The target was integration host factor from Gammaproteobacteria, a protein that binds and bends DNA. The site lay on the N-terminal helices of the chain shown and the loop joining them. The binder was an antibody Fv, with heavy (HC) and light (LC) chains numbered sequentially rather than by an antibody scheme. All structures and outcomes here were computed, with each design judged at its predicted interface, and none was measured.

Target sequence: MRKPELAGAISKSLDMNLGDGQEILSIILEEITLAISRKEEVTLPGFGTFVPRFRKERQGKNPRDGSVITIAAHHAVIFRPHKKLKEIF

Starting Fv: VH: EVQLQESGPSLVKPSQTLSLTCSVTGDSITSDFWSWIRKFPGNKLEYMGYISRRGKTEYHPSLKSRISITRDTSKNQYYLQLNSVTTEDTATYYCARVDGDYWGQGTSVTVSS VL: DIVLTQSPATLSVTPGDSVSLSCRASQSVSEFLHWYQQKSHESPRLLIKYASTLESGIPSRFSGSGSGTDFTLSINSVETEDFGMYFCQQLLKFPYTFGGGTKLEIK

In silico complex, binder last:
């Protein structure tokens, strides 16, 4: 399922045109993105949590030749599914 | 399997009202959005309008003064009514699901004296 | 209304050729563009939904690409059954307009 298809499902559930469904979905994704950019978690009970993480500098290996390389400190985002989402199978 | 079938007159006189029926099987018309689309001579397609899950309609601006799309959920049918027709309304008329995955076979309508 | 301009109007090819058909929108439609095939005396048949998703039951020689205003339908190794009309439709902004079509014909 791709973003336009999810927007279509939203629009049909709310009885609105496809453009409105896309606007709603885009606003939700933008707000999640903005919260993460502020280093805030986004918790959606029964679904999951988006967690911003800081990864400190470390040593690693170049997979091509095995030489030691420096992996710079950086920010990452992870998603932790909640129990309800994990149990849908 | 979803199936759509158009029915109605093939000939309508100028100034009269064109009335078409789309019969839907294999899905409830209240579970999706349903369209009327027409194809003019010369292969030009025009999206006329739709009816939503809850019965809300959207109409092409050029047709808004004379088009009506309605439904009967107990018969699982939806309808096109086009008032005050002219020869320029001569076309093949299709009913279709808004997603474009299911179409009726089309019905040829000629507007002529 | 959003205008969709299809080019070329007619494309003459030999079976086995690979071809690309163009659809250009007068303003962005994001990925909300469908491609249809229509053969003589038949209803339109959905090929590609949302610019690039192949509809179930459509041969994999068909593919779609693009977003915004510039879209392409590609047919890899055209077969004799592929000749006919091809239309694009945008579904972002009502009315959900169609392009003028490209006729794919045997050379």
């Amino acid at each position: 399922m791709r973003k336009p298809e999810l927007a279509g499902a939203i629009s049909k559930s709310l009885d609105m045109n496809l453009g409105d469904g896309q606007e709603i979905l885009s606003i939700i994704l933008e707000e999640i993105t903005l919260a993460i950019s502020r280093k805030e978690e986004v918790t959606l009970p029964g679904f999951g949590t988006f967690v911003p993480r800081f990864r400190k500098e470390r040593q690693g290996k170049n997979p091509r030749d095995g030489s030691v390389i420096t992996i710079a400190a950086h920010h990452a985002v992870i998603f932790r599914p909640h129990k309800k989402l994990k149990e849908i199978f | 399997e979803v199936q759509l079938q158009e029915s109605g007159p093939s000939l309508v006189k100028p100034s009269q009202t064109l009335s078409l029926t789309c019969s839907v099987t294999g899905d409830s018309i209240t579970s999706d959005f349903w369209s009327w689309i027409r194809k003019f001579p010369g292969n030009k397609l025009e999206y006329m309008g739709y009816i939503s899950r809850r019965g809300k309609t959207e109409y092409h601006p050029s047709l808004k003064s004379r088009i009506s799309i309605t439904r009967d959920t107990s018969k699982n049918q939806y309808y096109l009514q086009l008032n005050s027709v002219t020869t320029e309304d001569t076309a093949t008329y299709y009913c279709a699901r808004v997603d474009g995955d299911y179409w009726g076979q089309g019905t040829s309508v000629t507007v002529s004296s | 209304d959003i205008v969709l301009t299809q080019s070329p109007a007619t494309l003459s090819v030999t079976p086995g050729d690979s071809v690309s058909l163009s659809c250009r929108a007068s303003q962005s439609v994001s990925e909300f563009l469908h491609w249809y095939q229509q053969k003589s005396h038949e209803s339109p048949r959905l090929l590609i939904k949302y610019a690039s998703t192949l509809e179930s039951g459509i041969p994999s020689r068909f593919s779609g690409s693009g977003s915004g205003t510039d879209f392409t339908l590609s047919i890899n190794s055209v077969e004799t059954e592929d000749f006919g009309m091809y239309f694009c439709q945008q579904l972002l902004k009502f009315p959900y307009t169609f392009g003028g079509g490209t006729k794919l014909e045997i050379k």

In the starting model, which served as the first lead, the HC faced target Lys12 and the loop around Asp15, while the LC covered target Arg2, Pro4, Glu5, Leu18 and Gln22.

Trial 1 was HC D32N + HC D99P. Both aspartates, in CDR-H1 and CDR-H3 respectively, had formed salt bridges with target Lys12. Honestly, the mutant looked like a big step backward in predicted binding. It could not be placed reliably on the target. Removing the negative charge around Lys12 was a likely cause, though proline may also have distorted CDR-H3.

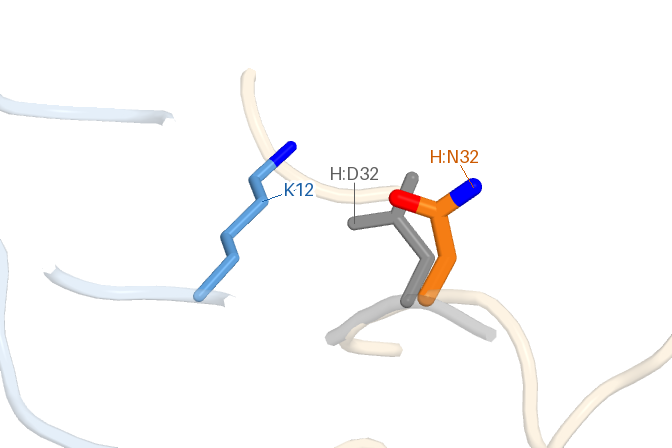
HC D32N is shown beside target Lys12, laid onto the earlier design's pose, with the old side chain gray, the new one orange and the target blue. Only one of the repeated predictions is pictured each time, with dashes for its possible hydrogen bonds; the discussion ignores those that don't recur across predictions.

Trial 2 was HC S52G + LC K49S. HC Ser52, in CDR-H2, had hydrogen-bonded to target Asp15, and framework LC Lys49 had only grazed Arg2 and Glu5. Against the target, the variant was predicted to perform on par with the current lead, which was kept. Glycine gave up the hydrogen bond, and Ser49 stayed marginal. New bonds from HC Tyr50 and HC Lys56 to target Asn17 and Asp15 may have compensated.

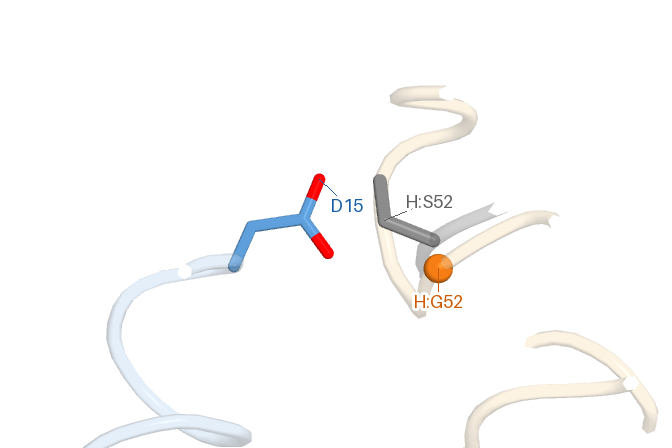
HC S52G is shown with target Asp15.

Trial 3 was HC R53H + LC F32Y. HC Arg53, in CDR-H2, had lain against target Lys12, bonding to its backbone and, through its own backbone, to Asp15. LC Phe32, in CDR-L1, had rested on Pro4, Leu18 and Gln22. The predicted effect on binding was unfavorable. No dependable pose emerged. Histidine may have lacked arginine's reach, but the pair alone could not show which mutation mattered.

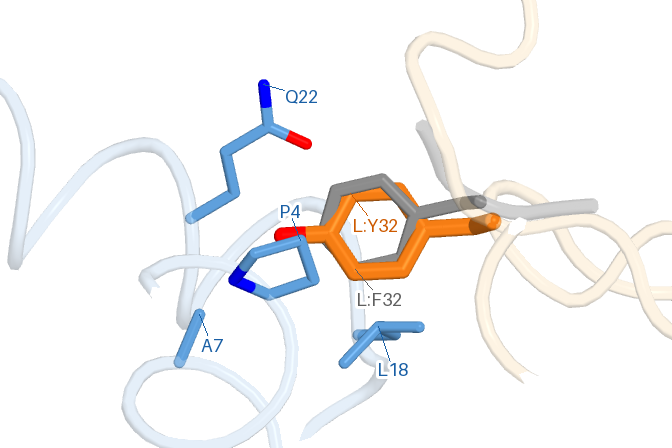
LC F32Y is shown with target Pro4, Ala7, Leu18 and Gln22.

Trial 4 was HC R53D + LC Y50F. HC Arg53 had contacted target Lys12 and Asp15, while LC Tyr50, in CDR-L2, had covered Pro4 and Glu5 and made a backbone hydrogen bond to Arg2. The mutant looked like a major setback in the model. Its placement was uncertain. An aspartate close to target Asp15 could have been repelled, although the missing tyrosine hydroxyl could not be excluded as a cause.

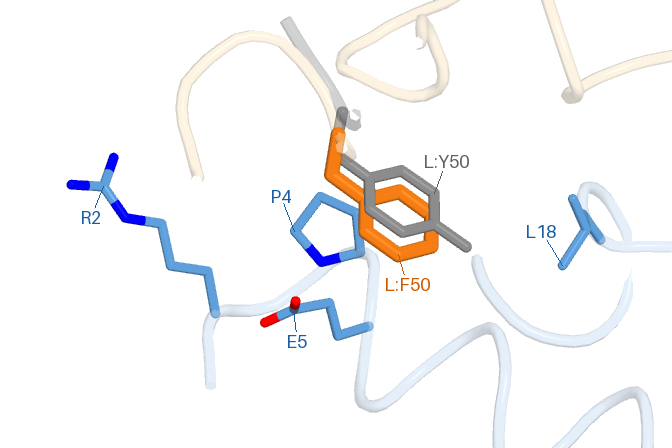
LC Y50F is shown with target Arg2, Pro4, Glu5 and Leu18.

Trial 5 was LC S30R + LC T53Q. Ser30, in CDR-L1, had brushed target Gln22, and Thr53, in CDR-L2, had hydrogen-bonded to Arg2. The variant's predicted performance was level with the current lead, and it was set aside. LC Arg30 lay against Gln22 and LC Gln53 against Arg2. LC Glu31 lost its salt bridge with Arg2 while HC Arg54 gained one with Asp15, so gains and losses probably cancelled.

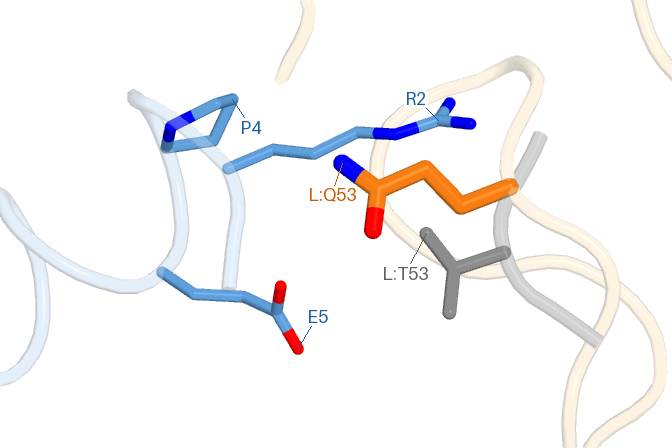
LC T53Q is shown with target Arg2, Pro4 and Glu5.

Trial 6 was LC E31L + LC T53E. Glu31, in CDR-L1, had paired with target Arg2 and touched Pro4, and Thr53 had also bonded to Arg2. The computed effect on binding was essentially null, leaving the lead unchanged. LC Leu31 kept the Pro4 contact, and LC Glu53 took over the salt bridge, though close to the like charge of target Glu5. Moving the acid apparently bought nothing.

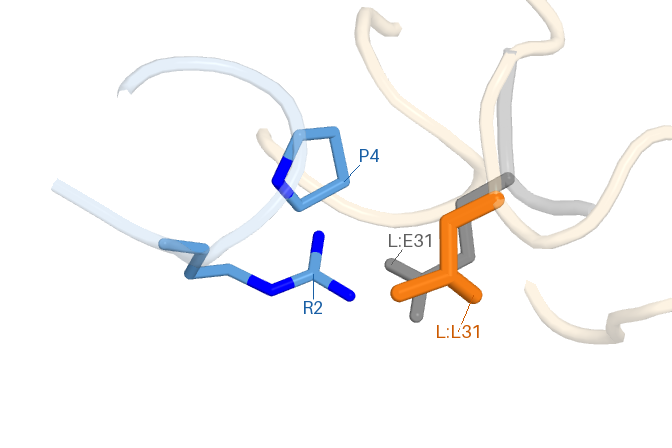
LC E31L is shown with target Arg2 and Pro4.

Trial 7 was HC D32E + LC S52Q. HC Asp32 had paired with target Lys12, and LC Ser52, in CDR-L2, had hydrogen-bonded to Arg2. In predicted binding, the mutant looked like a wash and was not adopted. Glutamate preserved the salt bridge, and glutamine simply leaned on Arg2. Charge seemed to matter more than length at HC position 32.

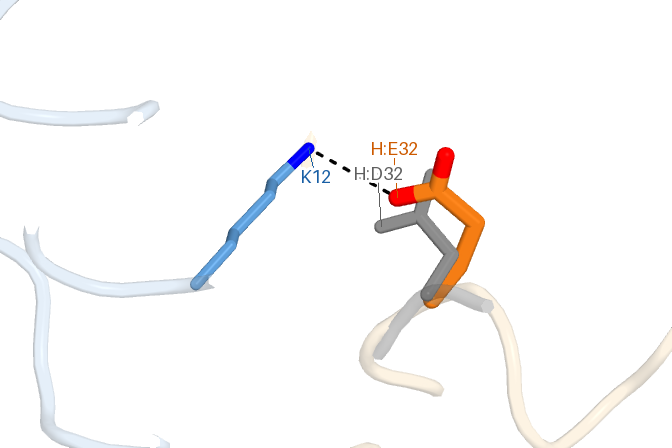
HC D32E is shown with target Lys12.

Trial 8 was HC D99A + LC K49W. HC Asp99 had been salt-bridged to target Lys12, and LC Lys49 had sat at the fringe of Arg2 and Glu5. The variant was predicted to perform worse than the current lead. The model settled on no trustworthy arrangement. Alanine could not pair with lysine, and a bulky framework tryptophan might also have crowded the interface.

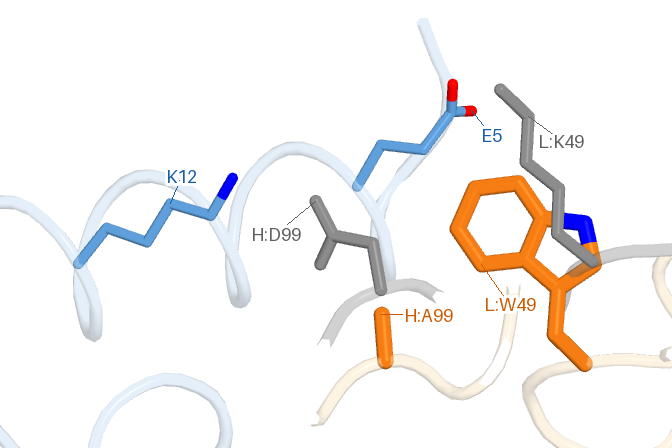
LC K49W and HC D99A are shown with target Glu5 and Lys12.

Trial 9 was HC F33L + HC S52G. Phe33, in CDR-H1, had nestled against target Lys12, Asp15 and Met16, and Ser52 had bonded to Asp15. The predicted effect was strongly unfavorable. The complex had no well-supported pose. Since S52G had been tolerated in trial 2, suspicion fell on leucine, which lacks the broad, flat face of the ring.

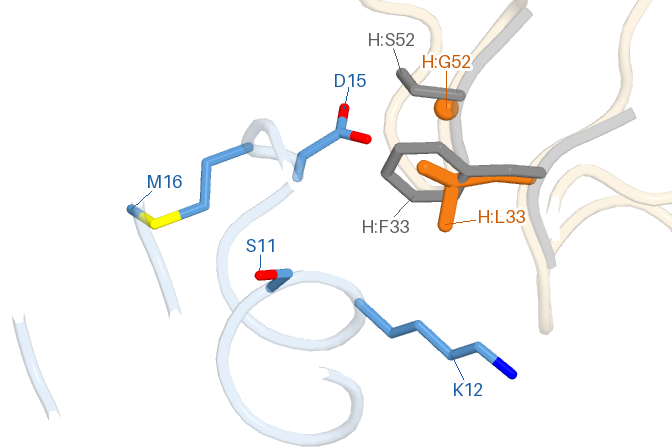
HC F33L and HC S52G are shown with target Ser11, Lys12, Asp15 and Met16.

Trial 10 was LC F32Y + LC S52G. Phe32 had covered target Pro4, Leu18 and Gln22, and Ser52 had bonded to Arg2. Honestly, the modelled mutant looked no different in quality, so the lead stayed. Tyrosine held Pro4 and Gln22 but not Leu18, and glycine hardly reached Arg2. That hydrogen bond seemed dispensable, and the tolerance of F32Y pointed toward HC R53H as the problem in trial 3.

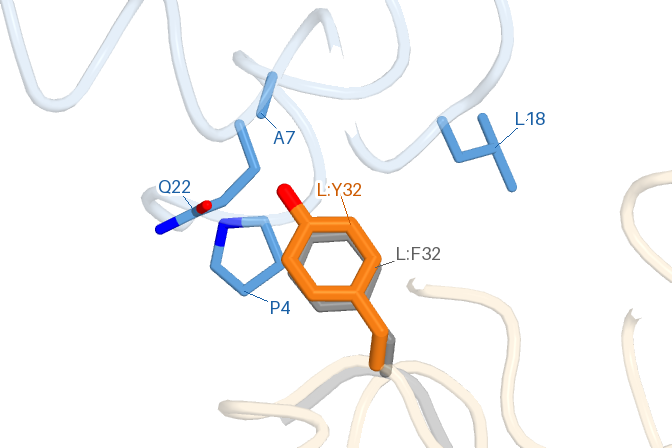
LC F32Y is shown with target Pro4, Ala7, Leu18 and Gln22.

Trial 11 was LC S30K + LC L92S. Ser30 had skimmed target Gln22, and Leu92, in CDR-L3, had pressed against it. The variant was predicted to match the current lead and was not carried forward. LC Lys30 now lay on Gln22, and LC Ser92 formed a backbone-to-backbone hydrogen bond with Gly19. This looked like an even exchange of edge contacts.

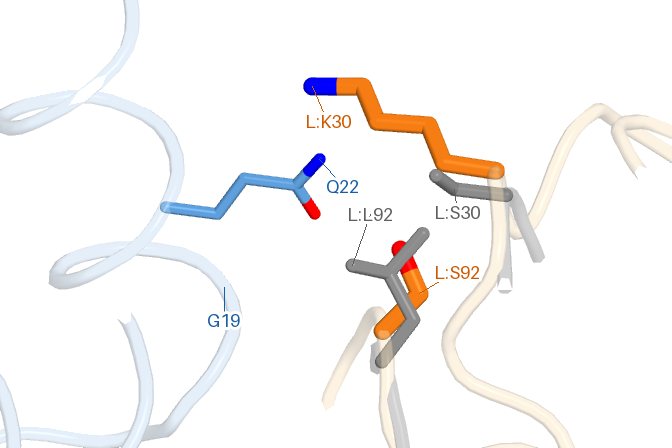
LC L92S and LC S30K are shown with target Gly19 and Gln22.

Trial 12 was HC V98R + LC T53E. HC Val98, in CDR-H3, had made no consistent target contact, and LC Thr53 had bonded to Arg2. The computed effect on binding was neutral, and the lead was retained. HC Arg98 bonded to target Ser11 and the Met16 backbone and touched Leu18. However, HC Phe33 and HC Asp99 lost hold of Lys12, and LC Glu53 sat near Glu5 without bridging to Arg2. These costs plausibly offset the new bonds.

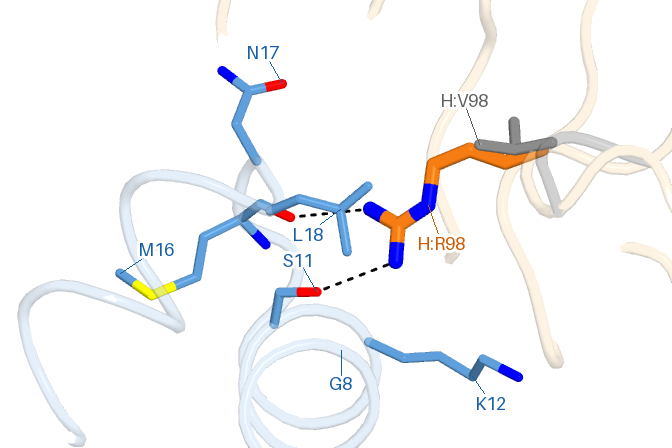
HC V98R is shown with target Gly8, Ser11, Lys12, Met16, Asn17 and Leu18.

Trial 13 was HC D32Y + LC E31L. The original acids had paired with target Lys12 and Arg2, respectively. The mutant looked like a large step backward in predicted binding. No convincing pose was found. Of the residues tried at HC position 32, only the acidic one had been tolerated, which implicated tyrosine. Yet E31L also lacked the replacement acid it had in trial 6, so both losses may have counted.

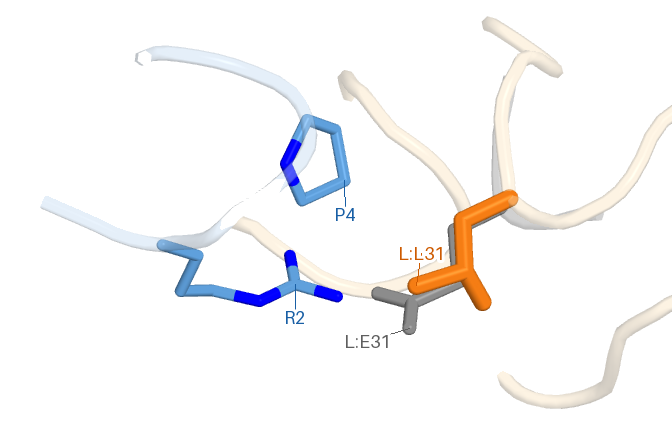
LC E31L is shown with target Arg2 and Pro4.

Trial 14 was HC K56R + LC S30D. HC Lys56, in CDR-H2, had scarcely reached target Asp15, and LC Ser30 had scarcely reached Gln22. The variant was predicted to perform better than the current lead and replaced it, carrying both mutations forward. HC Arg56 formed a salt bridge with Asp15 and bonded to its backbone, while LC Asp30 remained peripheral. HC Tyr50 and LC Tyr96 also gained bonds to Asn17. Arginine's broad, hydrogen-bonding tip was the likelier contributor, though it was not tested alone.

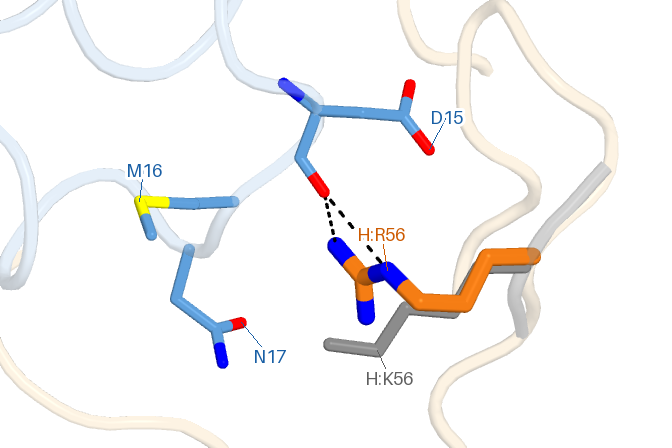
HC K56R is shown with target Asp15, Met16 and Asn17.

Trial 15 was HC F33Y + HC S52T. Phe33 had rested on target Lys12, Asp15 and Met16, and Ser52 had bonded to Asp15. The predicted effect on binding was favorable, and this pair joined the lead. HC Tyr33 kept the ring contacts and added hydrogen bonds to the Ser11 and Met16 backbone. HC Thr52 kept its bond while also packing against Asp15, and HC Arg56 reached Asn17. Each mutation seemed to add a small group without sacrificing the existing fit.

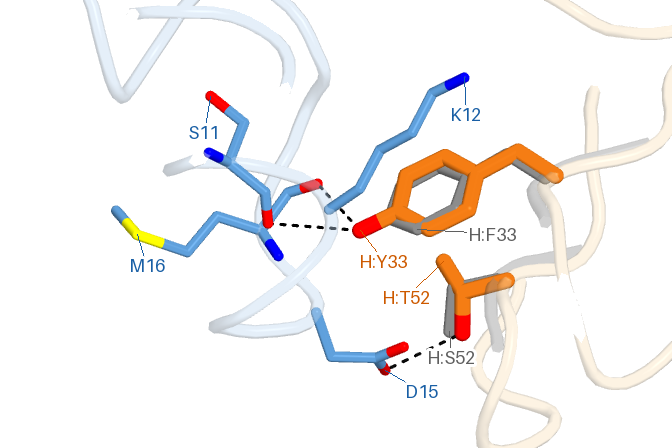
HC F33Y and HC S52T are shown with target Ser11, Lys12, Asp15 and Met16.

Trial 16 was HC Y33N + HC D99S. Tyr33 had spanned target Ser11, Lys12, Asp15 and Met16, and Asp99 had paired with Lys12. Honestly, the mutant looked like a severe setback in the model. It lacked a credible pose. Small polar residues probably could replace neither the ring nor the charge, although their separate costs were unresolved.

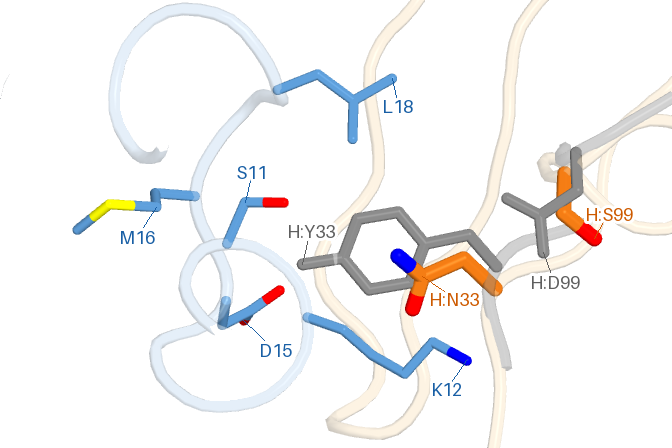
HC Y33N and HC D99S are shown with target Ser11, Lys12, Asp15, Met16 and Leu18.

Trial 17 was HC Y33H + HC R56K. Tyr33 had gripped the stretch from target Ser11 to Met16, and Arg56 had engaged Asp15 and Asn17. The variant was predicted to perform far worse than the current lead. HC His33 touched only Lys12, and HC Lys56 kept only the bond to the Asp15 backbone. HC Tyr50 and HC Glu58 also let go of Asn17. The smaller ring and simpler amine apparently could not sustain the network along this loop.

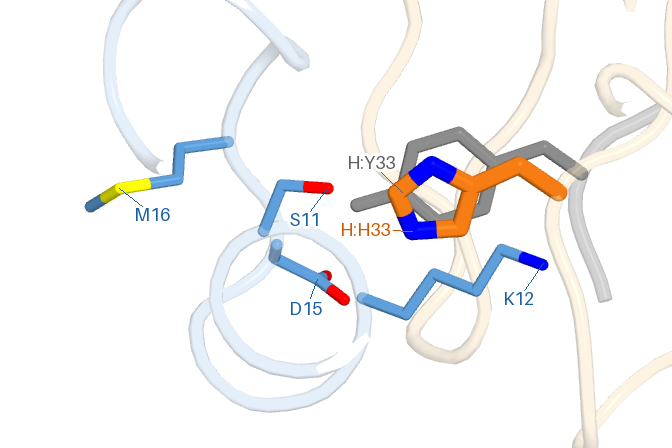
HC Y33H is shown with target Ser11, Lys12, Asp15 and Met16.

Trial 18 was LC F32W + LC Y96L. In the current lead, Phe32 had touched target Pro4, Gly19 and Gln22, while Tyr96, in CDR-L3, had rested on Leu18 and bonded to its backbone. The computed effect on binding was favorable, and both mutations were kept. LC Trp32 extended the packing to Ala7 and Leu18 and hydrogen-bonded to Gln22. LC Leu96 made no lasting contact, but HC Tyr50 picked up the Leu18 backbone. The larger ring probably filled the space between the helices better, though leucine may have helped indirectly.

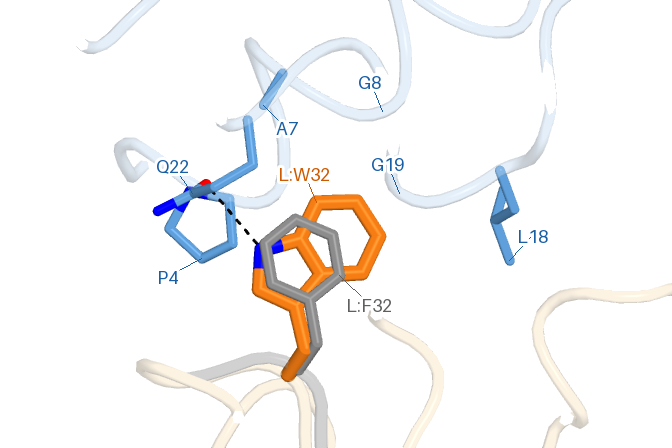
LC F32W is shown with target Pro4, Ala7, Gly8, Leu18, Gly19 and Gln22.

The best design overall was the trial 18 variant, carrying HC F33Y + HC S52T + HC K56R + LC S30D + LC F32W + LC Y96L. Its predicted binding was far better than that of the starting Fv, although confidence in the modelled interface was only moderate.

Final Fv: VH: EVQLQESGPSLVKPSQTLSLTCSVTGDSITSDYWSWIRKFPGNKLEYMGYITRRGRTEYHPSLKSRISITRDTSKNQYYLQLNSVTTEDTATYYCARVDGDYWGQGTSVTVSS VL: DIVLTQSPATLSVTPGDSVSLSCRASQSVDEWLHWYQQKSHESPRLLIKYASTLESGIPSRFSGSGSGTDFTLSINSVETEDFGMYFCQQLLKFPLTFGGGTKLEIK

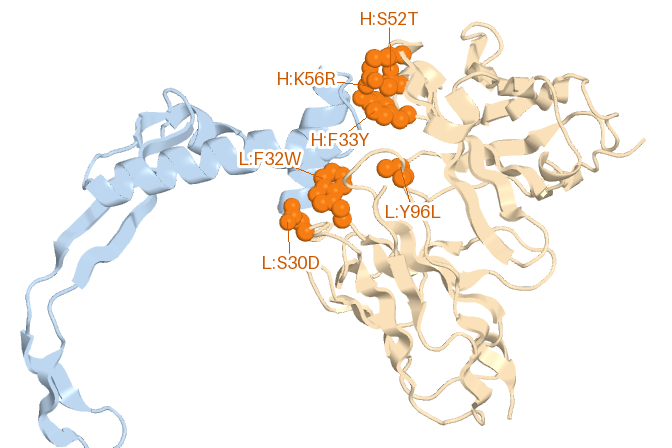
The whole final complex is shown with the target pale blue, the binder pale orange and the side chains that differ from the start as orange spheres.

Taken together, the predictions favored acids at HC positions 32 and 99 facing target Lys12. Along the target's loop, they favored tyrosine at HC 33 for packing and backbone hydrogen bonds, threonine at HC 52 and arginine at HC 56 around Asp15, and arginine retained at HC 53. On the LC, they favored tryptophan at position 32, spread over target Pro4, Ala7, Leu18, Gly19 and Gln22. LC positions 30, 52, 53 and 92 were more forgiving, and designs that kept a pose did not gain from reworking the contacts with Arg2. Because mutations came in pairs, individual assignments remained inferences. The changes to avoid, by these predictions, were removing the acids near Lys12, shrinking or removing the ring at HC 33, and replacing HC Arg53, especially with an acid beside target Asp15.